# Editing a minibinder against the phosphocarrier protein HPr

The target was the bacterial phosphocarrier protein HPr.

Target sequence: MVSTTIMIDHPAGLHARPAAQFVKTAARFPCKISVRKINSEKPPANAKSPLSVLTLGVNQGDSVEIVAEGEQAQEAVDALVELVKSNFGEPAAAHS

Starting binder sequence: SEEERRRRAKAEWLKEQLYFMLQVLREIARDGMEAYNLTRRELDGILDRFEKYIMRIEGYLDLFSEEDLRALREVKRAVREARQ

This is the structural model for those sequences.
Amino acid sequence: MVSTTIMIDHPAGLHARPAAQFVKTAARFPCKISVRKINSEKPPANAKSPLSVLTLGVNQGDSVEIVAEGEQAQEAVDALVELVKSNFGEPAAAHS
Amino acid sequence: SEEERRRRAKAEWLKEQLYFMLQVLREIARDGMEAYNLTRRELDGILDRFEKYIMRIEGYLDLFSEEDLRALREVKRAVREARQ
């Protein structure tokens, strides 16, 4: 089991395109991946489910915990962290 | 030109967003809010965000294919239906 906590700093949080990229990246890996919003009563979401991720309600500035279990779990967490840190492949000035 | 290339790239990202919205709306329409433990307030928040992206797409319609435009119309209809 591999886990990490990271803040989502994208203006759209984990909605729209950032959510799509997050789910797409998670789907590349065979392991079980869940994501939950820190300080939320919402249960962890299947990171491979678009609607489940959206229902977390993760906005700019919120932190999430990513948990992966199984084959390539470390690789999966690393890829998702990289995605978040790279601003979902978007330049910071492109927030419009 | 550089500006035109940047505009085309933005349109491609908006198309990705369009099909993501369509997938979400089809899942809601097919399975209902209860299947996803989704409240009316949460759904309205999602729809508010979708409407903002629809407005952005309106500025790039000349770069959208017939299939993309058909998807956009379906998304607009589904948003209205989800609002009631």

All structures and outcomes here were computed, with each edit judged at a predicted interface and nothing measured.

## Side chains on binder helices 1 and 2

The first step, F20→A in helix 1 of the binder, was scored as detrimental to predicted binding. Neither the starting design nor the variant could be placed reliably on HPr, so there were no contacts to compare. Alanine lacks the whole phenyl ring, and the loss of hydrophobic surface was a plausible cost. The starting design remained the parent sequence, the best so far and the basis for the next edit.

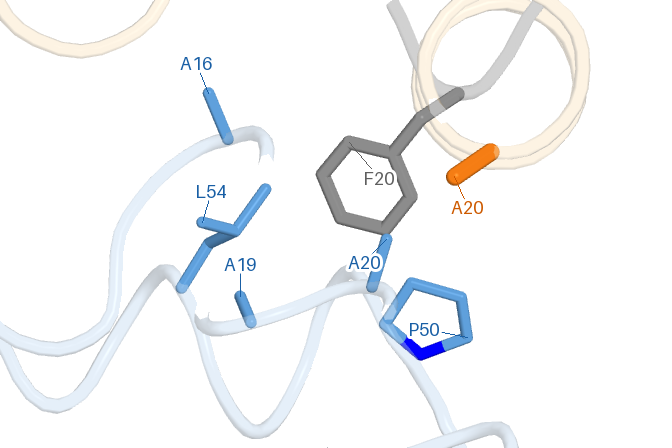
Binder edit F20→A, with the old side chain in gray, the new one in orange and target residues A16, A19, A20, P50 and L54 in blue. Each close-up shows one of several predicted models, with close polar atoms joined by dashes; the text goes by what most predictions agree on, which may be fewer bonds.

Checked in silico, E27→V, two turns further along helix 1, looked like a downgrade and was dropped. It exchanged a long, acidic side chain for a short, branched one that is less comfortable in a helix. With the docking uncertain before and after, I could not tell which of those changes mattered.

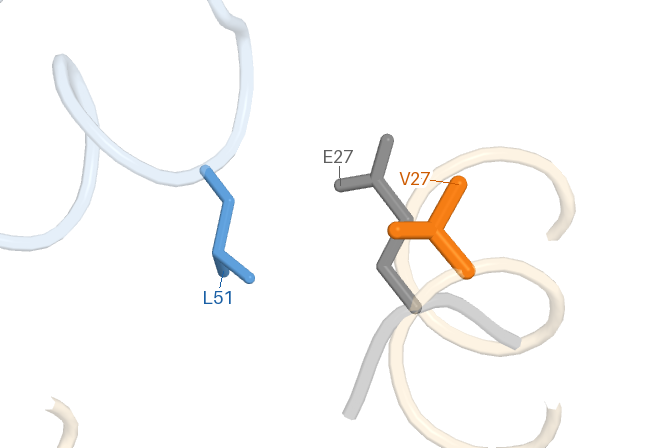
Binder edit E27→V beside target L51.

The E27→A variant was predicted to associate with HPr less readily than the parent sequence. Again there was no trustworthy complex to inspect. Alanine is an excellent helix former, however, so poor helix propensity could hardly explain both results at this position. The simpler inference was that the glutamate itself contributed something.

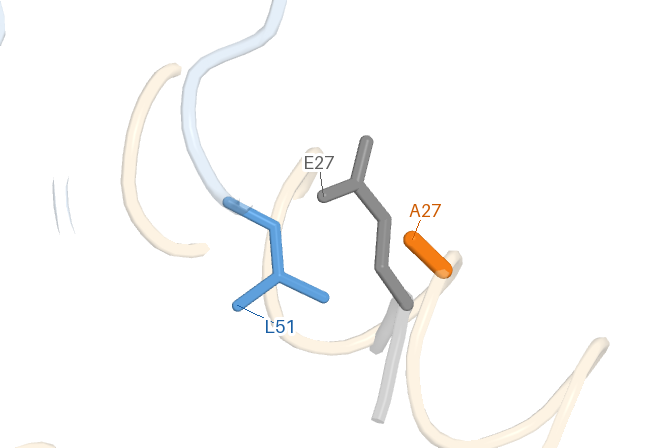
Binder edit E27→A beside target L51.

When F20→S was introduced into helix 1, the computed verdict for binding was impairment. The placement stayed unresolved, leaving only chemistry to go on. A small polar residue had now fallen short where a small nonpolar one had, which suggested that binder position 20 needed bulk. Phenylalanine stayed.

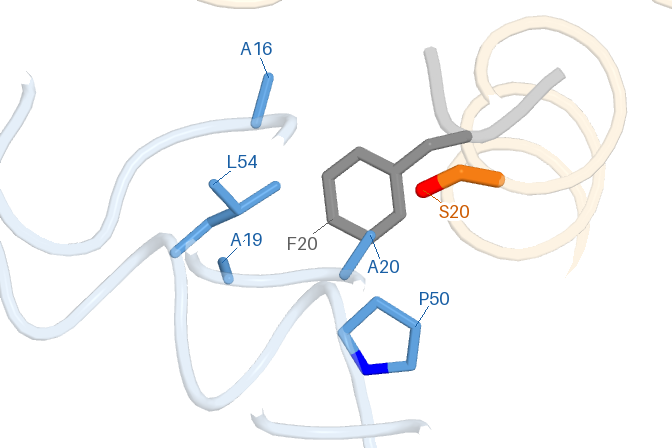
Binder edit F20→S with target A16, A19, A20, P50 and L54.

In the model, R56→Y in helix 2 appeared to leave the binder no better or worse at binding HPr. The edit replaced a flexible, positively charged side chain with an aromatic one. Neither version settled into a dependable orientation on the target, and the arginine was retained.

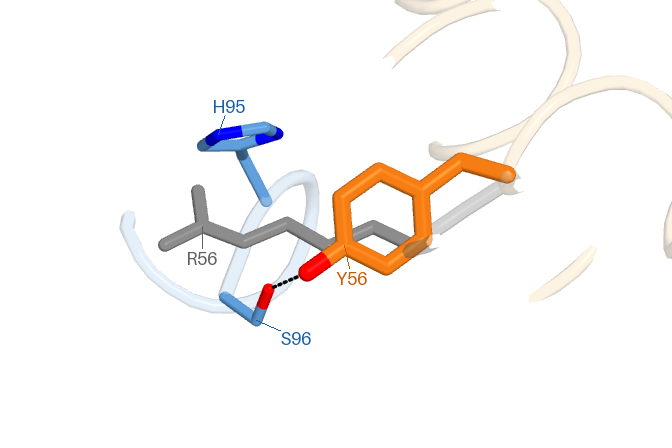
Binder edit R56→Y near target H95 and S96.

The predicted effect of Q23→Y, in helix 1, was neutral. Tyrosine offers a broader packing surface than glutamine and can still form hydrogen bonds, but the complex remained too poorly defined to show whether either property was used. The edit was not carried forward.

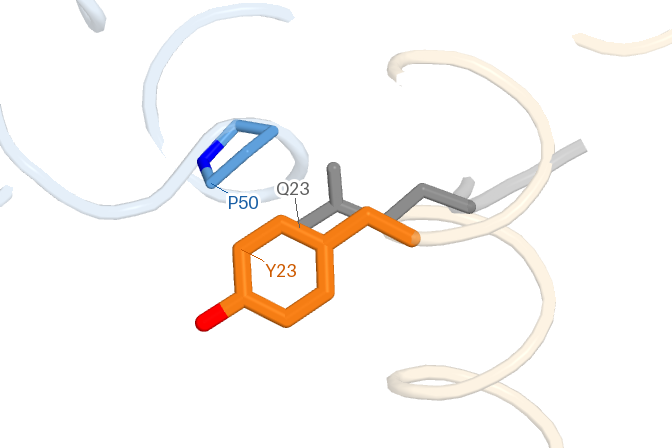
Binder edit Q23→Y next to target P50.

Scoring the modelled R49→I variant showed this helix 2 edit to be inconsequential. A compact hydrophobic residue took the place of a charged one, and the binder's position on HPr remained uncertain. The parent sequence was still the starting design.

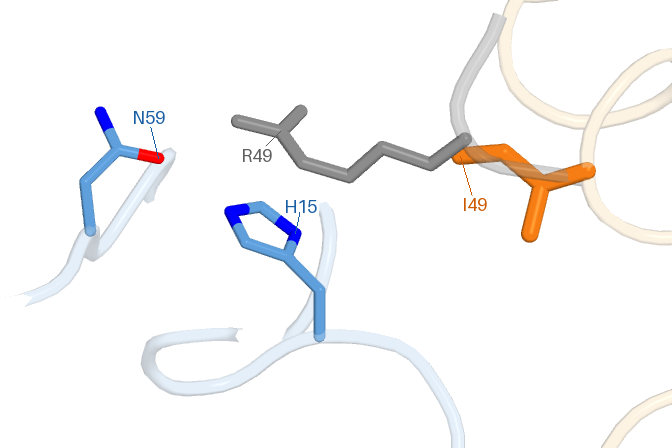
Binder edit R49→I with target H15 and N59.

## Helix 1 opposite target R17 and L51

W13→D, near the start of helix 1, looked like an upgrade when checked computationally, and it entered the parent sequence. For the first time the binder took up a well-defined position on HPr. The new aspartate only grazed target R17, and although an acid suits that neighbor, so light a contact did not explain the gain. Removing a bulky indole that hindered the helix's approach may have mattered more.

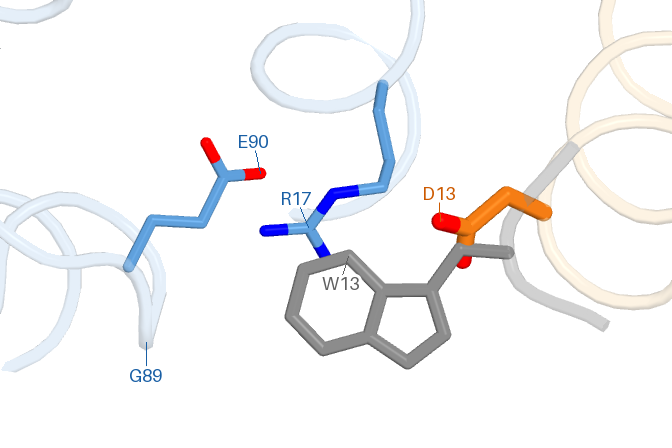
Binder edit W13→D with target R17, G89 and E90.

With E27→R, the binder was expected to associate less readily than the new parent sequence. In the parent, binder E27 formed hydrogen bonds to target S49 and the backbone of target L51, and also lay against L51. With arginine, the reliable docking disappeared altogether. Target S49 leads into a helix whose first turn includes L51, and the free backbone NH groups at such a helix start favor an acceptor with negative charge. Arginine, a positively charged donor, was probably mismatched there, and the earlier valine and alanine could not have made those bonds either.

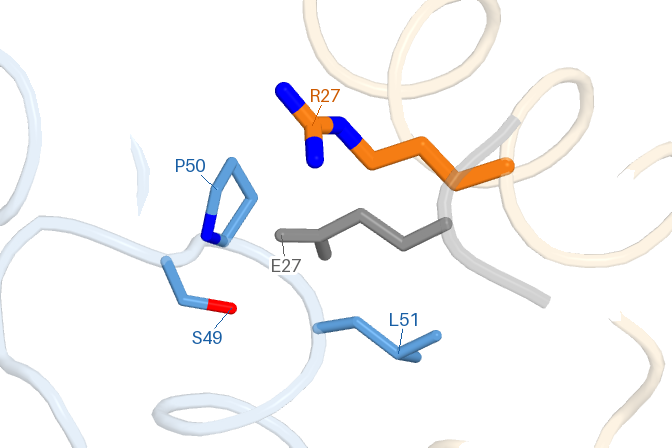
Binder edit E27→R facing target S49, P50 and L51.

Once V24→A was introduced in the middle of helix 1, the verdict for predicted binding was a large improvement. Valine had touched target P50, L51 and L54, whereas alanine reached only P50 and L51. The gains appeared elsewhere along the helix: binder E16 formed a salt bridge with target K24, binder Q17 came against target R17, and binder F20 reached target V23. My reading was that the branched valine had propped the helix away from HPr, and that a lone methyl group let it seat more fully. The edit was carried forward.

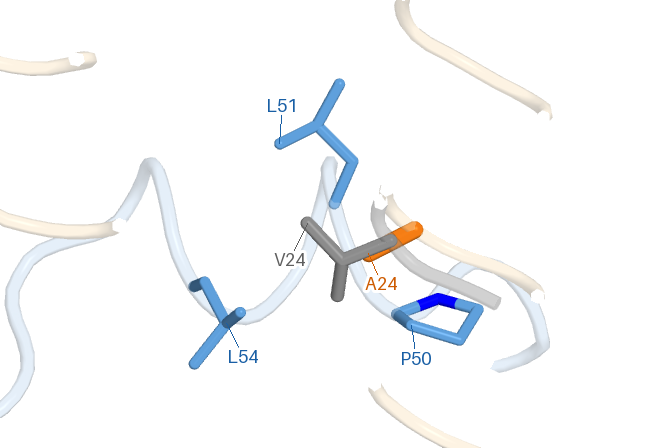
Binder edit V24→A against target P50, L51 and L54.

In the model, E27→D appeared to leave the binder far worse at binding the target. Glutamate had rested against target S49 and L51 while hydrogen bonding to S49 and the L51 backbone. Aspartate kept only the packing against L51. Since the charge was unchanged, the likely problem was reach: a side chain shorter by one methylene could not deliver its carboxylate to the start of the target helix. Glutamate stayed.

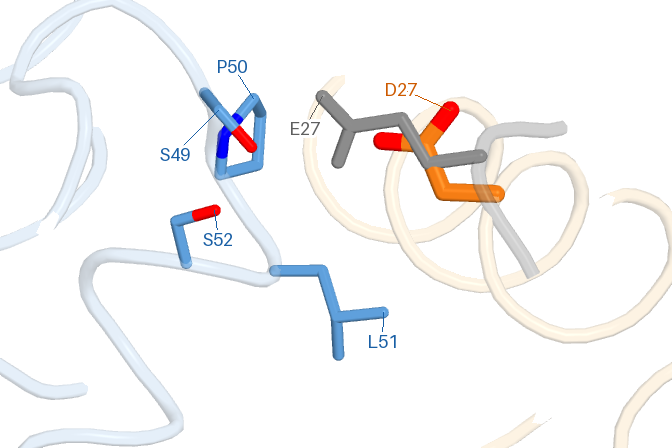
Binder edit E27→D with target S49, P50, L51 and S52.

The effect of I28→L on computed binding was favorable, and leucine joined the parent sequence. Both isomers leaned on target L51 from helix 1, so the contact partner alone did not account for the difference. Leucine branches one carbon further from the backbone, which may have given a better fit against the target leucine, a more stable binder helix, or both.

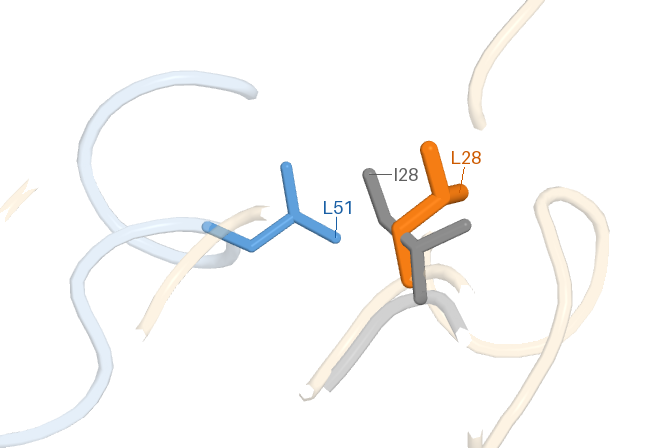
Binder edit I28→L against target L51.

## Helix 3, and the patch around target A16 and R17

The A78→G edit in binder helix 3 was scored as inconsequential for predicted binding. Neither residue made any lasting contact with HPr, which fitted the result. Glycine generally loosens a helix, a cost that an assessment of the interface might miss. Alanine was retained.

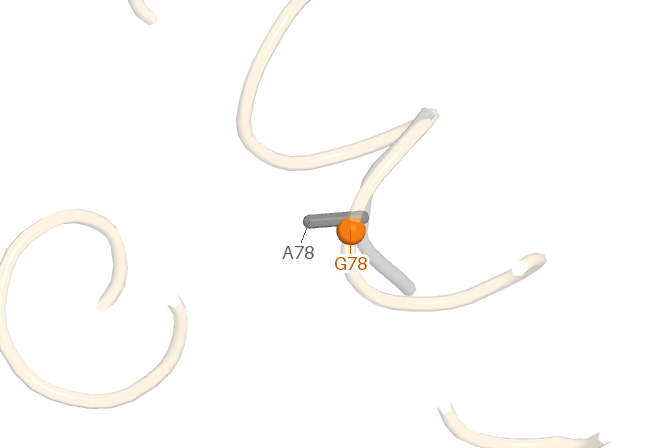
Binder edit A78→G, with no target residue near enough to be drawn.

Checked in silico, the charge reversal D13→K in helix 1 looked like a wash. By this step, binder D13 packed against target R17 and formed a salt bridge with it. Lysine instead put a positive charge near that arginine, and binder Q17 lost its contact with R17 too. The contacts did not explain why these changes carried no clear penalty. The result did support the idea that the earlier benefit here came mostly from removing tryptophan. Aspartate stayed.

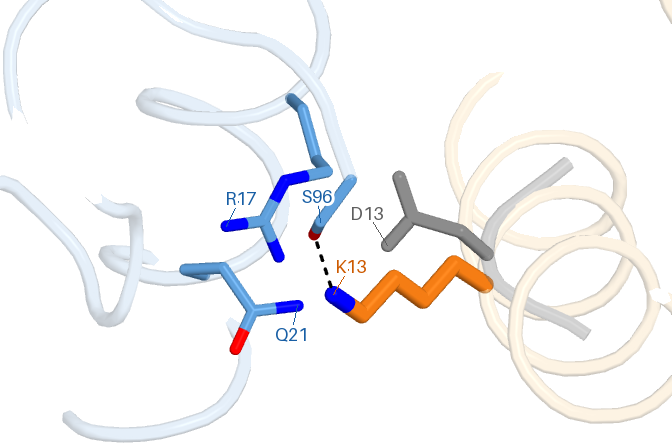
Binder edit D13→K with target R17, Q21 and S96.

The Y53→I variant, edited in helix 2, was predicted to associate more readily than the parent sequence and replaced it. Isoleucine kept the contact that tyrosine had made with target A16, while binder Q17 on the neighboring helix gained a hydrogen bond to the backbone of target R17. An alanine presents only a small nonpolar surface, and a compact aliphatic residue may have covered it while leaving helix 1 more room to settle.

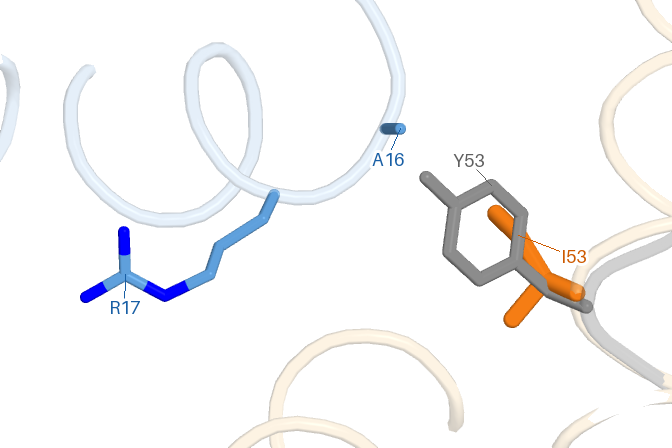
Binder edit Y53→I beside target A16 and R17.

When Q17→M was introduced into helix 1, the computed verdict for binding was no real change. Methionine lay against target A16 and R17 as glutamine had, but gave up the hydrogen bond to the R17 backbone. Either hydrophobic packing compensated or the bond was worth little, so I would hesitate to credit that bond with the preceding gain. The parent sequence kept glutamine.

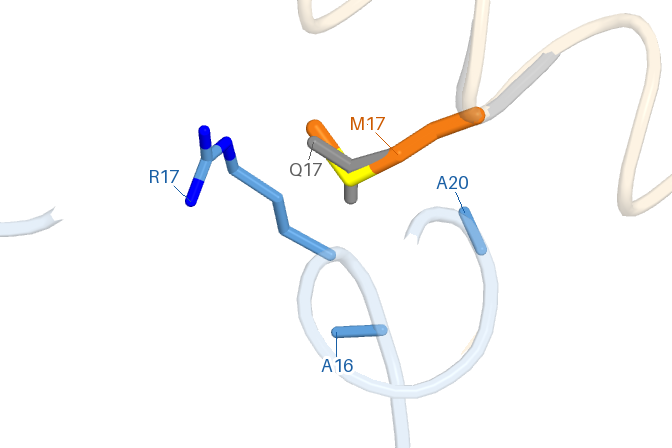
Binder edit Q17→M with target A16, R17 and A20.

## The binder loop, and the surface around target P50

In the model, N37→H, in the loop between helices 1 and 2, left the binder about as good at binding as before. The hydrogen bond to target K42 survived, understandably, because it came from the binder's backbone. Histidine added a contact with target P43, and binder E16 gained packing against target K24. These additions were apparently too minor to matter, and the edit was not kept.

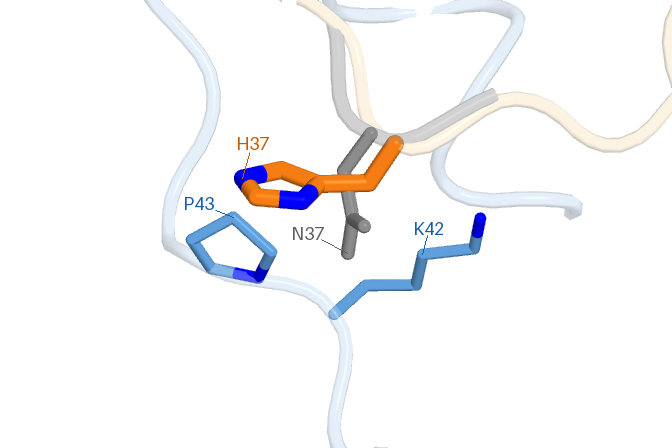
Binder edit N37→H near target K42 and P43.

The effect of Q23→E on predicted binding was neutral. Both residues rested against target P50 from helix 1. They have nearly the same shape, and a proline ring offers no partner for a charge, so the contact probably depended little on whether the side chain ended in an amide or an acid. Glutamine remained.

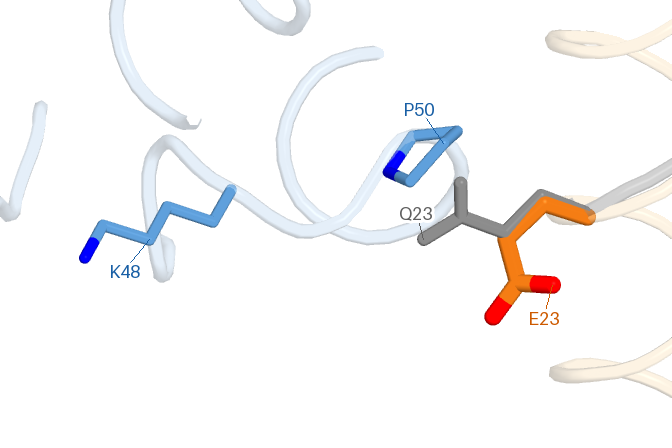
Binder edit Q23→E with target K48 and P50.

F20→L in helix 1 was scored as inconsequential for modelled binding, and the parent sequence stood. Phenylalanine had spanned target A19, A20 and V23 on one helix and P50 and L54 on another. Leucine kept all of these except L54. Set beside the earlier losses with alanine and serine, though those were made in the starting design, this suggested a need for hydrophobic bulk with no strict requirement for a ring.

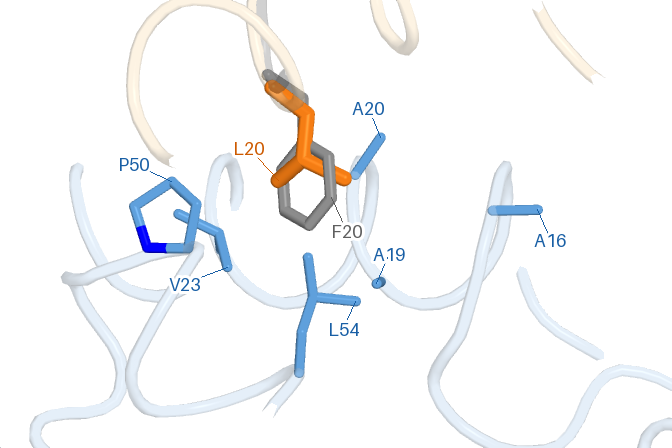
Binder edit F20→L among target A16, A19, A20, V23, P50 and L54.

## The interface as a whole

The best design carried W13→D/V24→A/I28→L/Y53→I. It was predicted to bind far better than the starting design, and its interface was modelled with confidence.

Final binder sequence: SEEERRRRAKAEDLKEQLYFMLQALRELARDGMEAYNLTRRELDGILDRFEKIIMRIEGYLDLFSEEDLRALREVKRAVREARQ

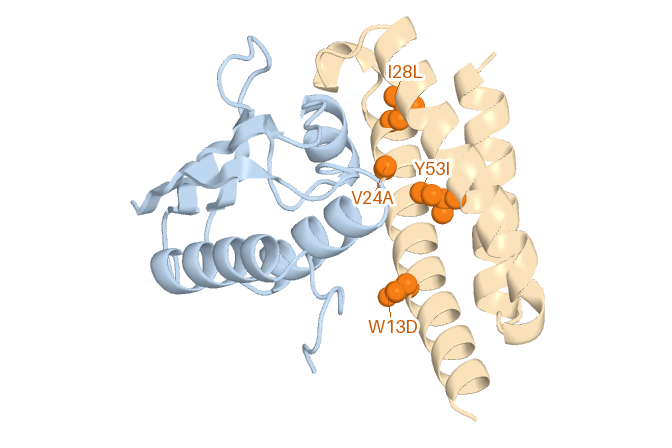
The final complex, with HPr in pale blue, the binder in pale orange and the side chains that differ from the start as orange spheres.

Binder helix 1 carried much of the interface, running from target R17, Q21 and K24 to the hydrophobic patch of target P50, L51 and L54. Binder Y36 and L38 added cover for target L51, binder I46 and F50 met target L54, and binder E16 and E42 formed salt bridges with target K24 and K42, respectively. None of these supporting residues was edited, so their individual worth went untested.

Above all, the predictions favored a full-length glutamate at binder position 27, able to reach target S49 and the L51 backbone, and a small alanine at position 24, against target P50 and L51. They also favored a sizeable hydrophobic residue, phenylalanine or leucine, at binder position 20, leucine over isoleucine at 28, and isoleucine over tyrosine at 53. Position 13 accepted either charge, and positions 17, 23 and 37 tolerated the replacements tried. They weighed against tryptophan at 13, small residues at 20, valine at 24, and every tested substitute for the glutamate at 27, even aspartate.